Substitutions in a minibinder against a fibronectin type III domain-containing protein

The target is a fibronectin type III domain-containing protein from unclassified Bacteroidota.

Target sequence: MSRFSLLRLTATLSLVTLLFFGASACDSSGNDEDTTPPSAPSALAGASEDGTVALEWSAPSDGDLDGYRVYRSTSSFSDAGAATRASGDGLVSGESYSDDEASNGTTYYYRVAAVDEAGNESDLSGEIQKTPFPDPPNNP

Starting binder: SYEEYGKKVIEFVKKLLKFYKNDPEKKKAIKEYLKKNLEIIKIALRKDLSPEERKKAYDELLKIKKDFKEKLDNN

The two are predicted to dock like this:
Amino acid sequence: MSRFSLLRLTATLSLVTLLFFGASACDSSGNDEDTTPPSAPSALAGASEDGTVALEWSAPSDGDLDGYRVYRSTSSFSDAGAATRASGDGLVSGESYSDDEASNGTTYYYRVAAVDEAGNESDLSGEIQKTPFPDPPNNP
Amino acid sequence: SYEEYGKKVIEFVKKLLKFYKNDPEKKKAIKEYLKKNLEIIKIALRKDLSPEERKKAYDELLKIKKDFKEKLDNN
């Protein structure tokens, strides 16, 4: 008697719980996700190297990203339109990018945007500033 | 030679001071880098260095270079 009743109750509770959580996730992922851009990347950081700026960042929490765009300017900027796309025509598939076309002694400003599978581009990340410099001389 | 290394360090510092002409904090780090290198080069040019003293001078130059790159690349 109790074994059969407990099994039914447990199964019913588990199914209802899954439906509630699943339904909430589905509701959150409605039509707005197809037209809604992803969150901006975070924790953009860089390292200056000889003729190069090596960048890395943290992915936004959004799922189904297609990749990233890296923007660069010699002036501080807020919009992608005021910058050059250092990453070029394609998307960056990871959370790092090496800008090896930088000039030593020139200060560059960088921001990164995420692009989702629907083609929506996020707001730009926080800005960083880097000045690549020549390697110091090798030891004697 | 350590003498040729010293000339290369001076040339490198001259370039970097031009790059950072408007950045007092980085200019200070560049001048300290030069000073530290010249101190080690002066020691290394003394005659009759032991192998231990030679290794120490080399290790100090590596540390000076590493510390300098970190300072220069810090925001």
């Amino acid at each position: 008697m109790s074994r059969f009743s407990l099994l039914r109750l447990t199964a019913t509770l588990s199914l209802v719980t899954l439906l509630f959580f699943g339904a909430s996730a589905c509701d959150s992922s409605g039509n707005d996700e197809d037209t809604t851009p992803p969150s901006a990347p975070s924790a953009l950081a860089g390292a200056s190297e000889d003729g190069t700026v090596a960048l890395e960042w943290s992915a936004p929490s959004d799922g189904d990203l297609d990749g990233y765009r890296v923007y660069r300017s010699t002036s501080s900027f807020s919009d992608a339109g005021a910058a050059t796309r250092a990453s070029g025509d394609g998307l960056v598939s990871g959370e790092s990018y090496s800008d090896d076309e930088a000039s030593n002694g020139t200060t560059y400003y960088y921001r990164v945007a995420a692009v989702d599978e629907a083609g929506n581009e996020s707001d730009l990340s926080g800005e960083i500033q880097k000045t690549p410099f020549p390697d110091p001389p090798n030891n004697p | 030679s350590y003498e040729e290394y010293g000339k290369k360090v001076i040339e490198f510092v001259k370039k970097l001071l031009k790059f950072y002409k408007n950045d007092p904090e980085k200019k200070k780090a560049i001048k300290e880098y030069l000073k530290k290198n010249l101190e080690i080069i002066k020691i290394a040019l003394r005659k009759d260095l032991s192998p231990e003293e030679r290794k120490k001078a080399y290790d100090e130059l590596l540390k000076i270079k590493k510390d300098f790159k970190e300072k220069l690349d810090n925001n």

Every structure and every effect on binding described here is a computed prediction, not a measurement.

The first trial makes Lys8Arg in the binder's first helix, where the lysine rests against the target's Pro137. Would this variant lose its grip? No, its predicted grip stays about the same. Arginine keeps the proline contact and adds a hydrogen bond to the backbone of target Asn138, apparently for little gain. The starting design remains the reference, the best design so far.

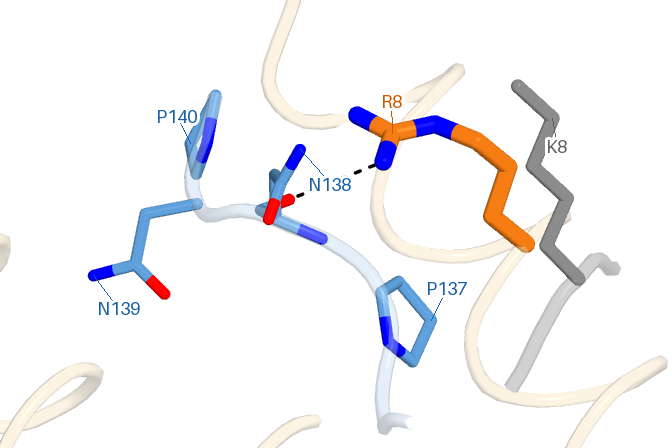
Lys8Arg beside target Pro137 to Pro140, with the old side chain gray, the new one orange and target residues blue. These views use one predicted model apiece and draw its polar contacts as dashes; some don't hold up in repeat predictions, and the text doesn't count them.

In the same helix, binder Phe12 lies along the target's Pro134, Asp135, Pro136 and Pro137. Does Phe12Thr improve recognition of the target? No, predicted recognition is essentially unaffected. Threonine reaches only Pro137, but binder Lys65 gains a salt bridge to target Asp135 and hydrogen bonds to Asn138 and the Pro136 backbone, which may offset the lost packing. The reference stands.

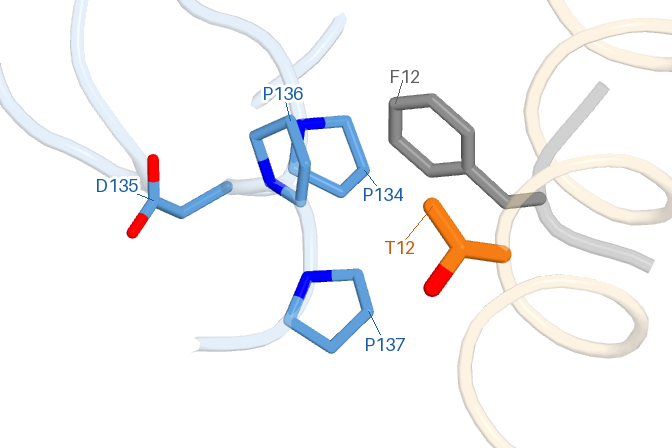
Phe12Thr beside target Pro134 to Pro137.

Further along that helix, binder Tyr20 only grazes the target's Thr131 and Phe133. Hypothetically, would Tyr20Phe make binding worse or better? Better, by prediction. Phenylalanine settles against Thr131, and binder Asp73 picks up contact with target Phe133. Without its hydroxyl, the ring probably fits this partly nonpolar patch more comfortably. This variant becomes the reference.

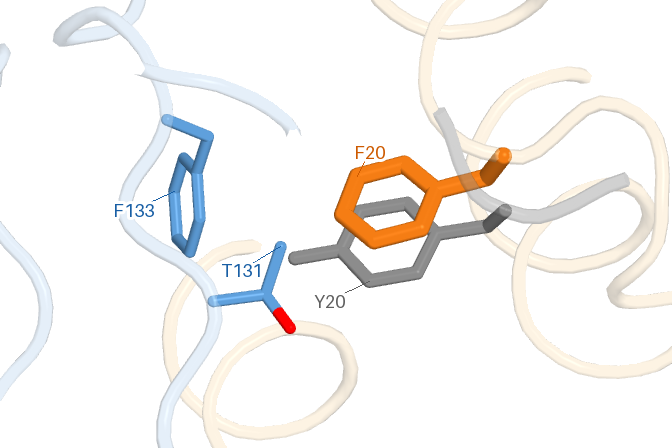
Tyr20Phe beside target Thr131 and Phe133.

The next trial pairs Tyr2Lys with Phe20Met, replacing binder rings that touch the target's Pro140 and Thr131, respectively. In the model, does this tighten or loosen the complex? It loosens it greatly. Neither new side chain holds a steady contact, and the binder shifts. Flexible chains may be poor replacements for flat packing surfaces, though the loss cannot be assigned to either substitution alone. Both are dropped.

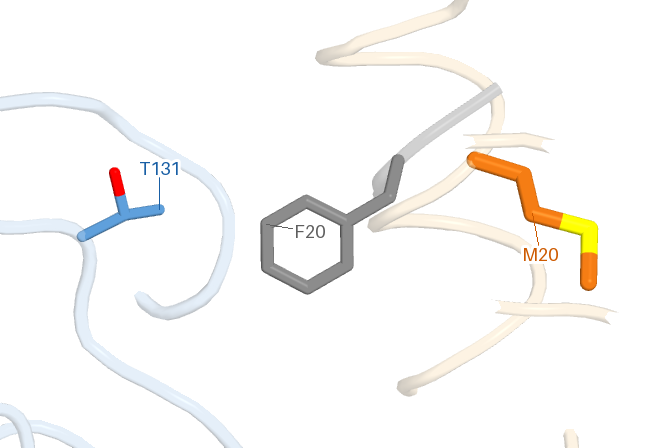
Phe20Met beside target Thr131.

Binder Phe19, in the first helix, covers the target's Asn104, Gly105 and Pro134, while Lys63, in the third, has no steady contact. Would Phe19Glu with Lys63Glu disrupt binding? Yes, predicted binding suffers. The binder takes a different pose, with Glu19 hydrogen bonded to target Thr107 and Glu63 making no lasting contact. The lost ring is the likelier cause, and the reference is unchanged.

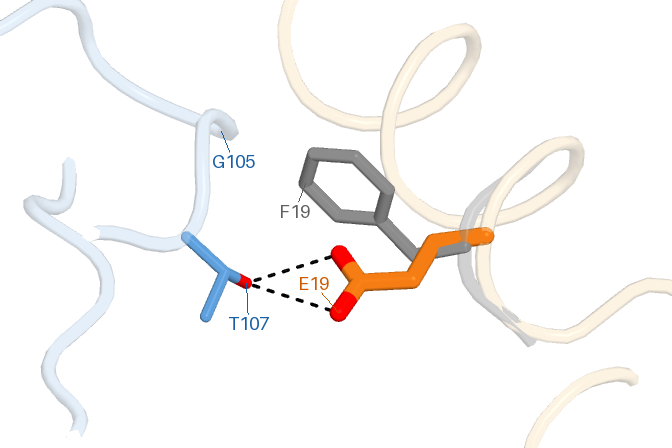
Phe19Glu near target Gly105 and Thr107, with the old binder overlaid on the new pose.

What does Phe19Glu alone, removing that same ring from the target's Asn104, Gly105 and Pro134, do to the strength of the complex? It weakens the modelled complex. Again the pose changes and the glutamate bonds to target Thr107. This substitution is therefore enough for a loss, probably because a charged group cannot replace a ring lying on glycine and proline. Phe19 stays.

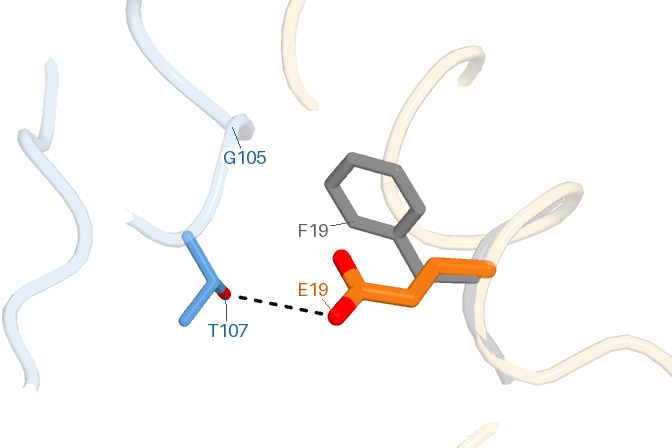
Phe19Glu alone near target Gly105 and Thr107, with the old binder overlaid on the new pose.

In the third helix, binder Tyr58 leans on the target's Asn139 and shares a backbone hydrogen bond with it. If the Tyr58Phe variant were made, would its grip loosen? No, the expected grip is much the same. The ring still meets Asn139, although the hydrogen bond goes, as does binder Asp73's contact with target Phe133. The hydroxyl seems dispensable, but the reference keeps its tyrosine.

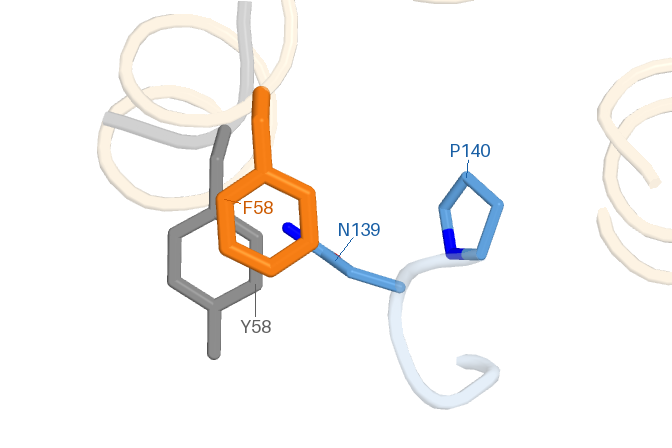
Tyr58Phe beside target Asn139 and Pro140.

Binder Tyr33, in the second helix, brushes the target's Pro136 and Pro137, and Lys69, in the third, sits against Pro136. Do Tyr33Gln and Lys69Trp together improve recognition? No, predicted recognition is far worse. The binder can no longer be placed reliably, so there are no contacts to explain the result. Tryptophan might crowd the interface, or glutamine might unsettle the binder's fold. Neither is kept.

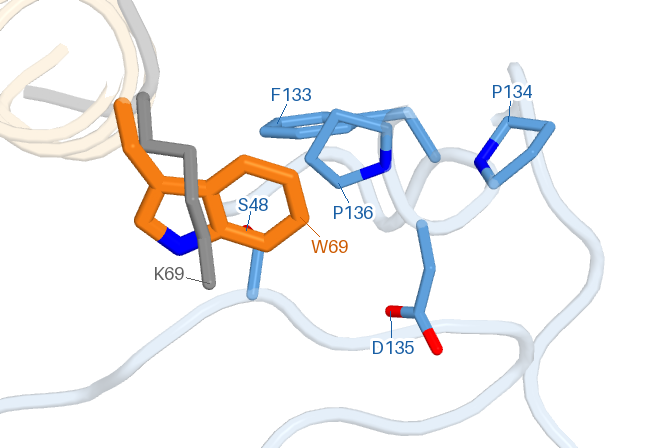
Lys69Trp beside target Ser48 and Phe133 to Pro136.

Binder Leu61 and Leu62, in the third helix, touch the target's Pro140 and Asn139, respectively. Would Leu61His with Leu62Phe make binding worse or better? Neither, as far as the prediction shows. His61 meets Asn139, Phe62 hardly reaches it, and binder Lys69 gains a salt bridge to target Asp135 while binder Asp73 leaves Phe133. These changes may roughly cancel, and the reference stands.

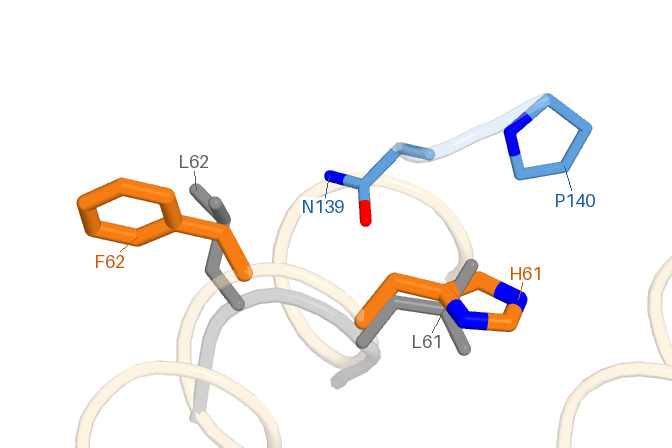
Leu61His and Leu62Phe beside target Asn139 and Pro140.

Near the end of the third helix, binder Asp73 touches the target's Ala47, Ser48 and Phe133, hydrogen bonds to Ser48 and Lys130, and forms a salt bridge with Lys130. Does Asp73Leu tighten or loosen the modelled complex? It loosens it. Leucine merely skims the target strand from Gly46 to Glu49, and those polar links vanish. A hydrophobic side chain seems ill suited to a strand edge offering hydrogen bonds, and it is not adopted.

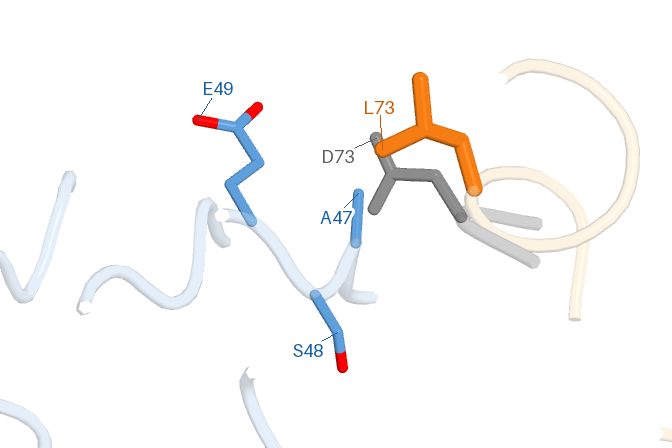
Asp73Leu near target Ala47, Ser48 and Glu49, with the old binder overlaid on the new pose.

Next door, binder Leu72 rests on the target's Phe133. Would Leu72Trp disrupt binding? Yes, binding is predicted to weaken. Tryptophan keeps that contact and hydrogen bonds to the backbone of target Thr131, and other binder residues gain contacts too, although Asp73 loses Phe133. The contacts do not explain the decline; perhaps the large ring fits awkwardly. Leu72 stays.

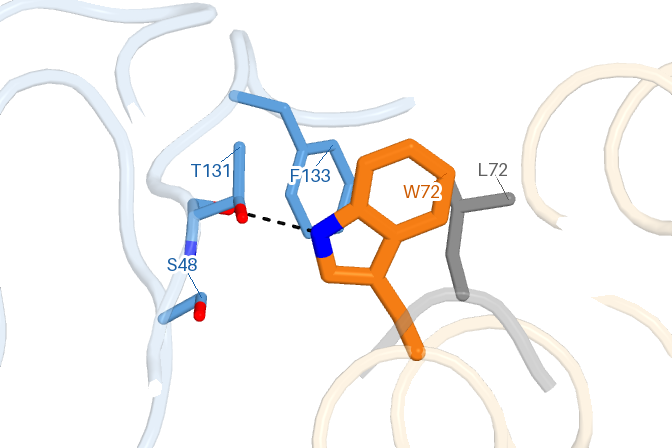
Leu72Trp beside target Ser48, Thr131 and Phe133.

Back in the first helix, binder Leu16 presses against the target's Pro134. What does Leu16Val do to the complex? It strengthens it, according to the prediction. Valine scarcely reaches Pro134 and binder Asp73 loses target Phe133, but binder Lys65 gains a hydrogen bond to the backbone of target Pro137. That bond also appears with Asp73Leu and Leu72Trp, so it is no sufficient explanation. The shorter side chain may let the target's loop settle better. This is the new reference.

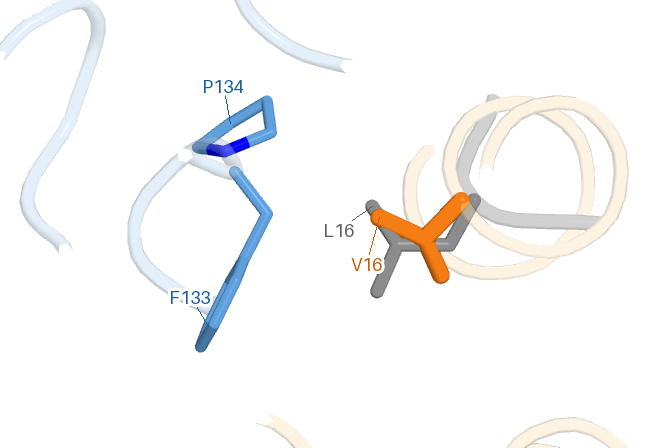
Leu16Val beside target Phe133 and Pro134.

Binder Phe12 still spans the target's Pro134 to Pro137, and Leu72 still meets its Phe133. Would a variant with Phe12Ser and Leu72Ile lose grip? Yes, its predicted grip loosens. Isoleucine retains Phe133, but serine makes only glancing contact with Asp135 to Pro137. Since threonine was tolerated at position 12, losing the ring need not be the cause: serine may be too small, or isoleucine may suit the helix less well. Both are set aside.

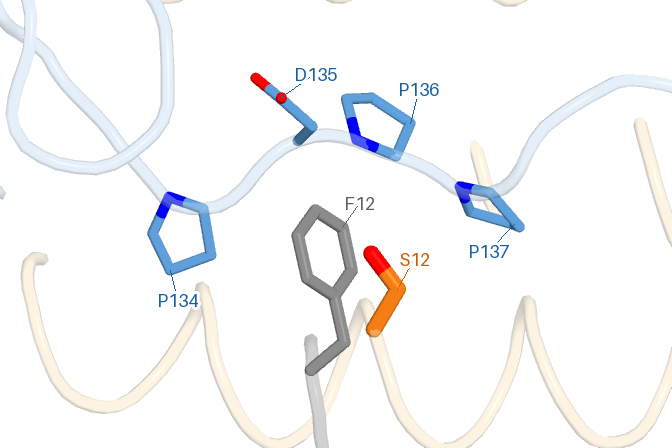
Phe12Ser beside target Pro134 to Pro137.

Does Phe19Lys, putting a positive charge where the binder's ring covers target Asn104, Gly105 and Pro134, improve recognition? No, predicted recognition worsens. The pose changes, and lysine lies against target Thr107. With either charge giving a loss, this site probably favors nonpolar packing. The reference keeps Phe19.

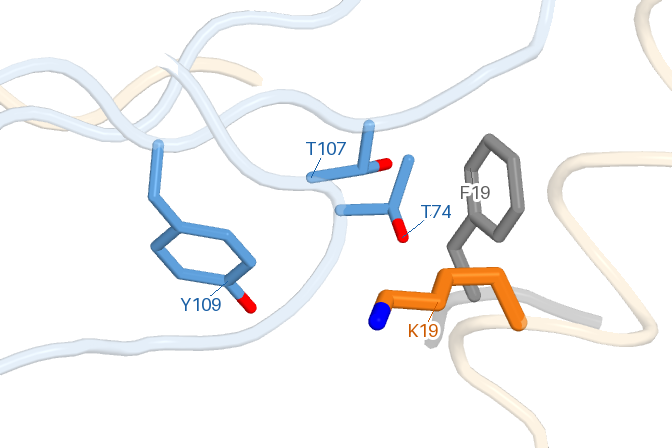
Phe19Lys near target Thr74, Thr107 and Tyr109, with the old binder overlaid on the new pose.

Binder Gly6, in the first helix, has no steady target contact, while Lys65, in the third, touches the target's Pro136 and hydrogen bonds to its Pro137 backbone. Would Gly6Ala with Lys65Leu make binding worse or better? Far worse, by prediction. Leucine keeps Pro136 but cannot supply that bond, and binder Phe12 loses target Pro134 amid other rearrangements. The missing donor is a plausible cause, though Ala6, still out of contact, could disturb the helices. Neither is retained.

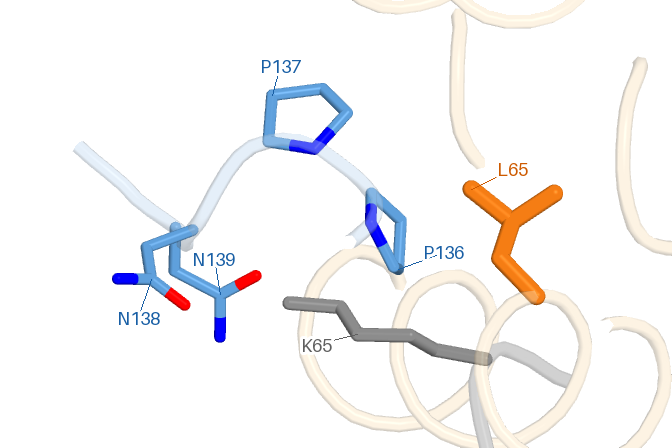
Lys65Leu beside target Pro136 to Asn139.

Now Lys65Arg is paired with Asp73Ser. The binder's lysine engages target Pro136 and Pro137, and its aspartate engages Ala47, Ser48 and Lys130. In the model, does the complex tighten or loosen? It tightens. Arginine lies against both prolines and hydrogen bonds to their backbones and to target Asn138. Serine gives up the salt bridge but keeps backbone hydrogen bonds with Ser48 and Lys130. Arginine's extra donors may well outweigh that loss, though neither substitution is tested alone. Both are carried forward.

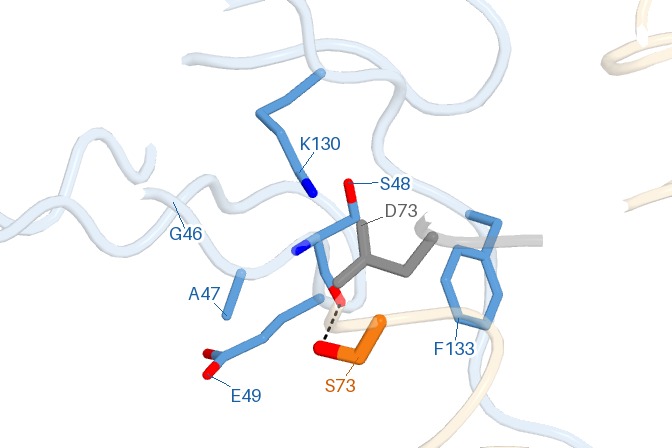
Asp73Ser beside target Gly46 to Glu49, Lys130 and Phe133.

That variant is the best overall. It carries Leu16Val, Tyr20Phe, Lys65Arg and Asp73Ser, has a confidently modelled interface, and is predicted to bind far better than the starting design.

Final binder: SYEEYGKKVIEFVKKVLKFFKNDPEKKKAIKEYLKKNLEIIKIALRKDLSPEERKKAYDELLKIRKDFKEKLSNN

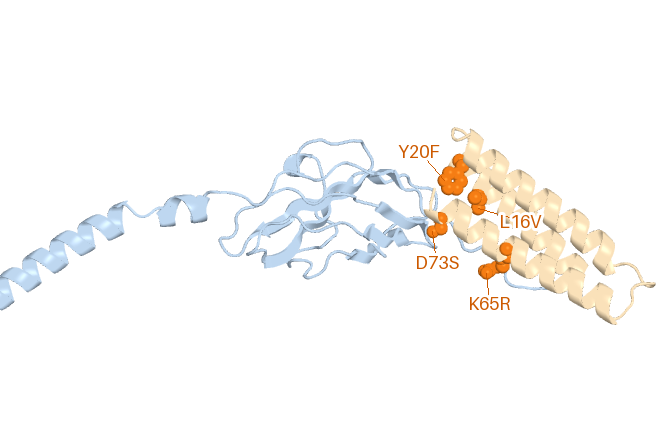
The final complex, with the target pale blue, the binder pale orange and the side chains that differ from the start as orange spheres.

What, then, does this target want? The predictions favor a binder whose first and third helices hold the proline-rich tail from Phe133 to Pro140, mostly through aromatic and aliphatic side chains. Binder Tyr2, Tyr5, Phe12, Tyr58, Leu61, Leu62, Phe68 and Leu72 line it, although positions 12, 58, 61 and 62 tolerate some change. Phenylalanine is favored at binder position 19, against target Asn104, Gly105 and Pro134, and at 20, against Thr131 and Phe133. At 16, valine is preferred to leucine.

Prolines have no backbone NH to donate but do offer carbonyl oxygens, which probably explains the preference for a long hydrogen bond donor at binder position 65, arginine in the best design. Position 73 appears to suit a small polar residue that preserves the bonds to target Ser48 and Lys130, with or without a charge.

The predictions argue against glutamate or lysine at binder position 19, tryptophan at 72 and leucine at 73. The largest predicted losses come from Tyr2Lys with Phe20Met, Tyr33Gln with Lys69Trp, and Gly6Ala with Lys65Leu, and those warnings apply to the pairs, since no member is tried alone.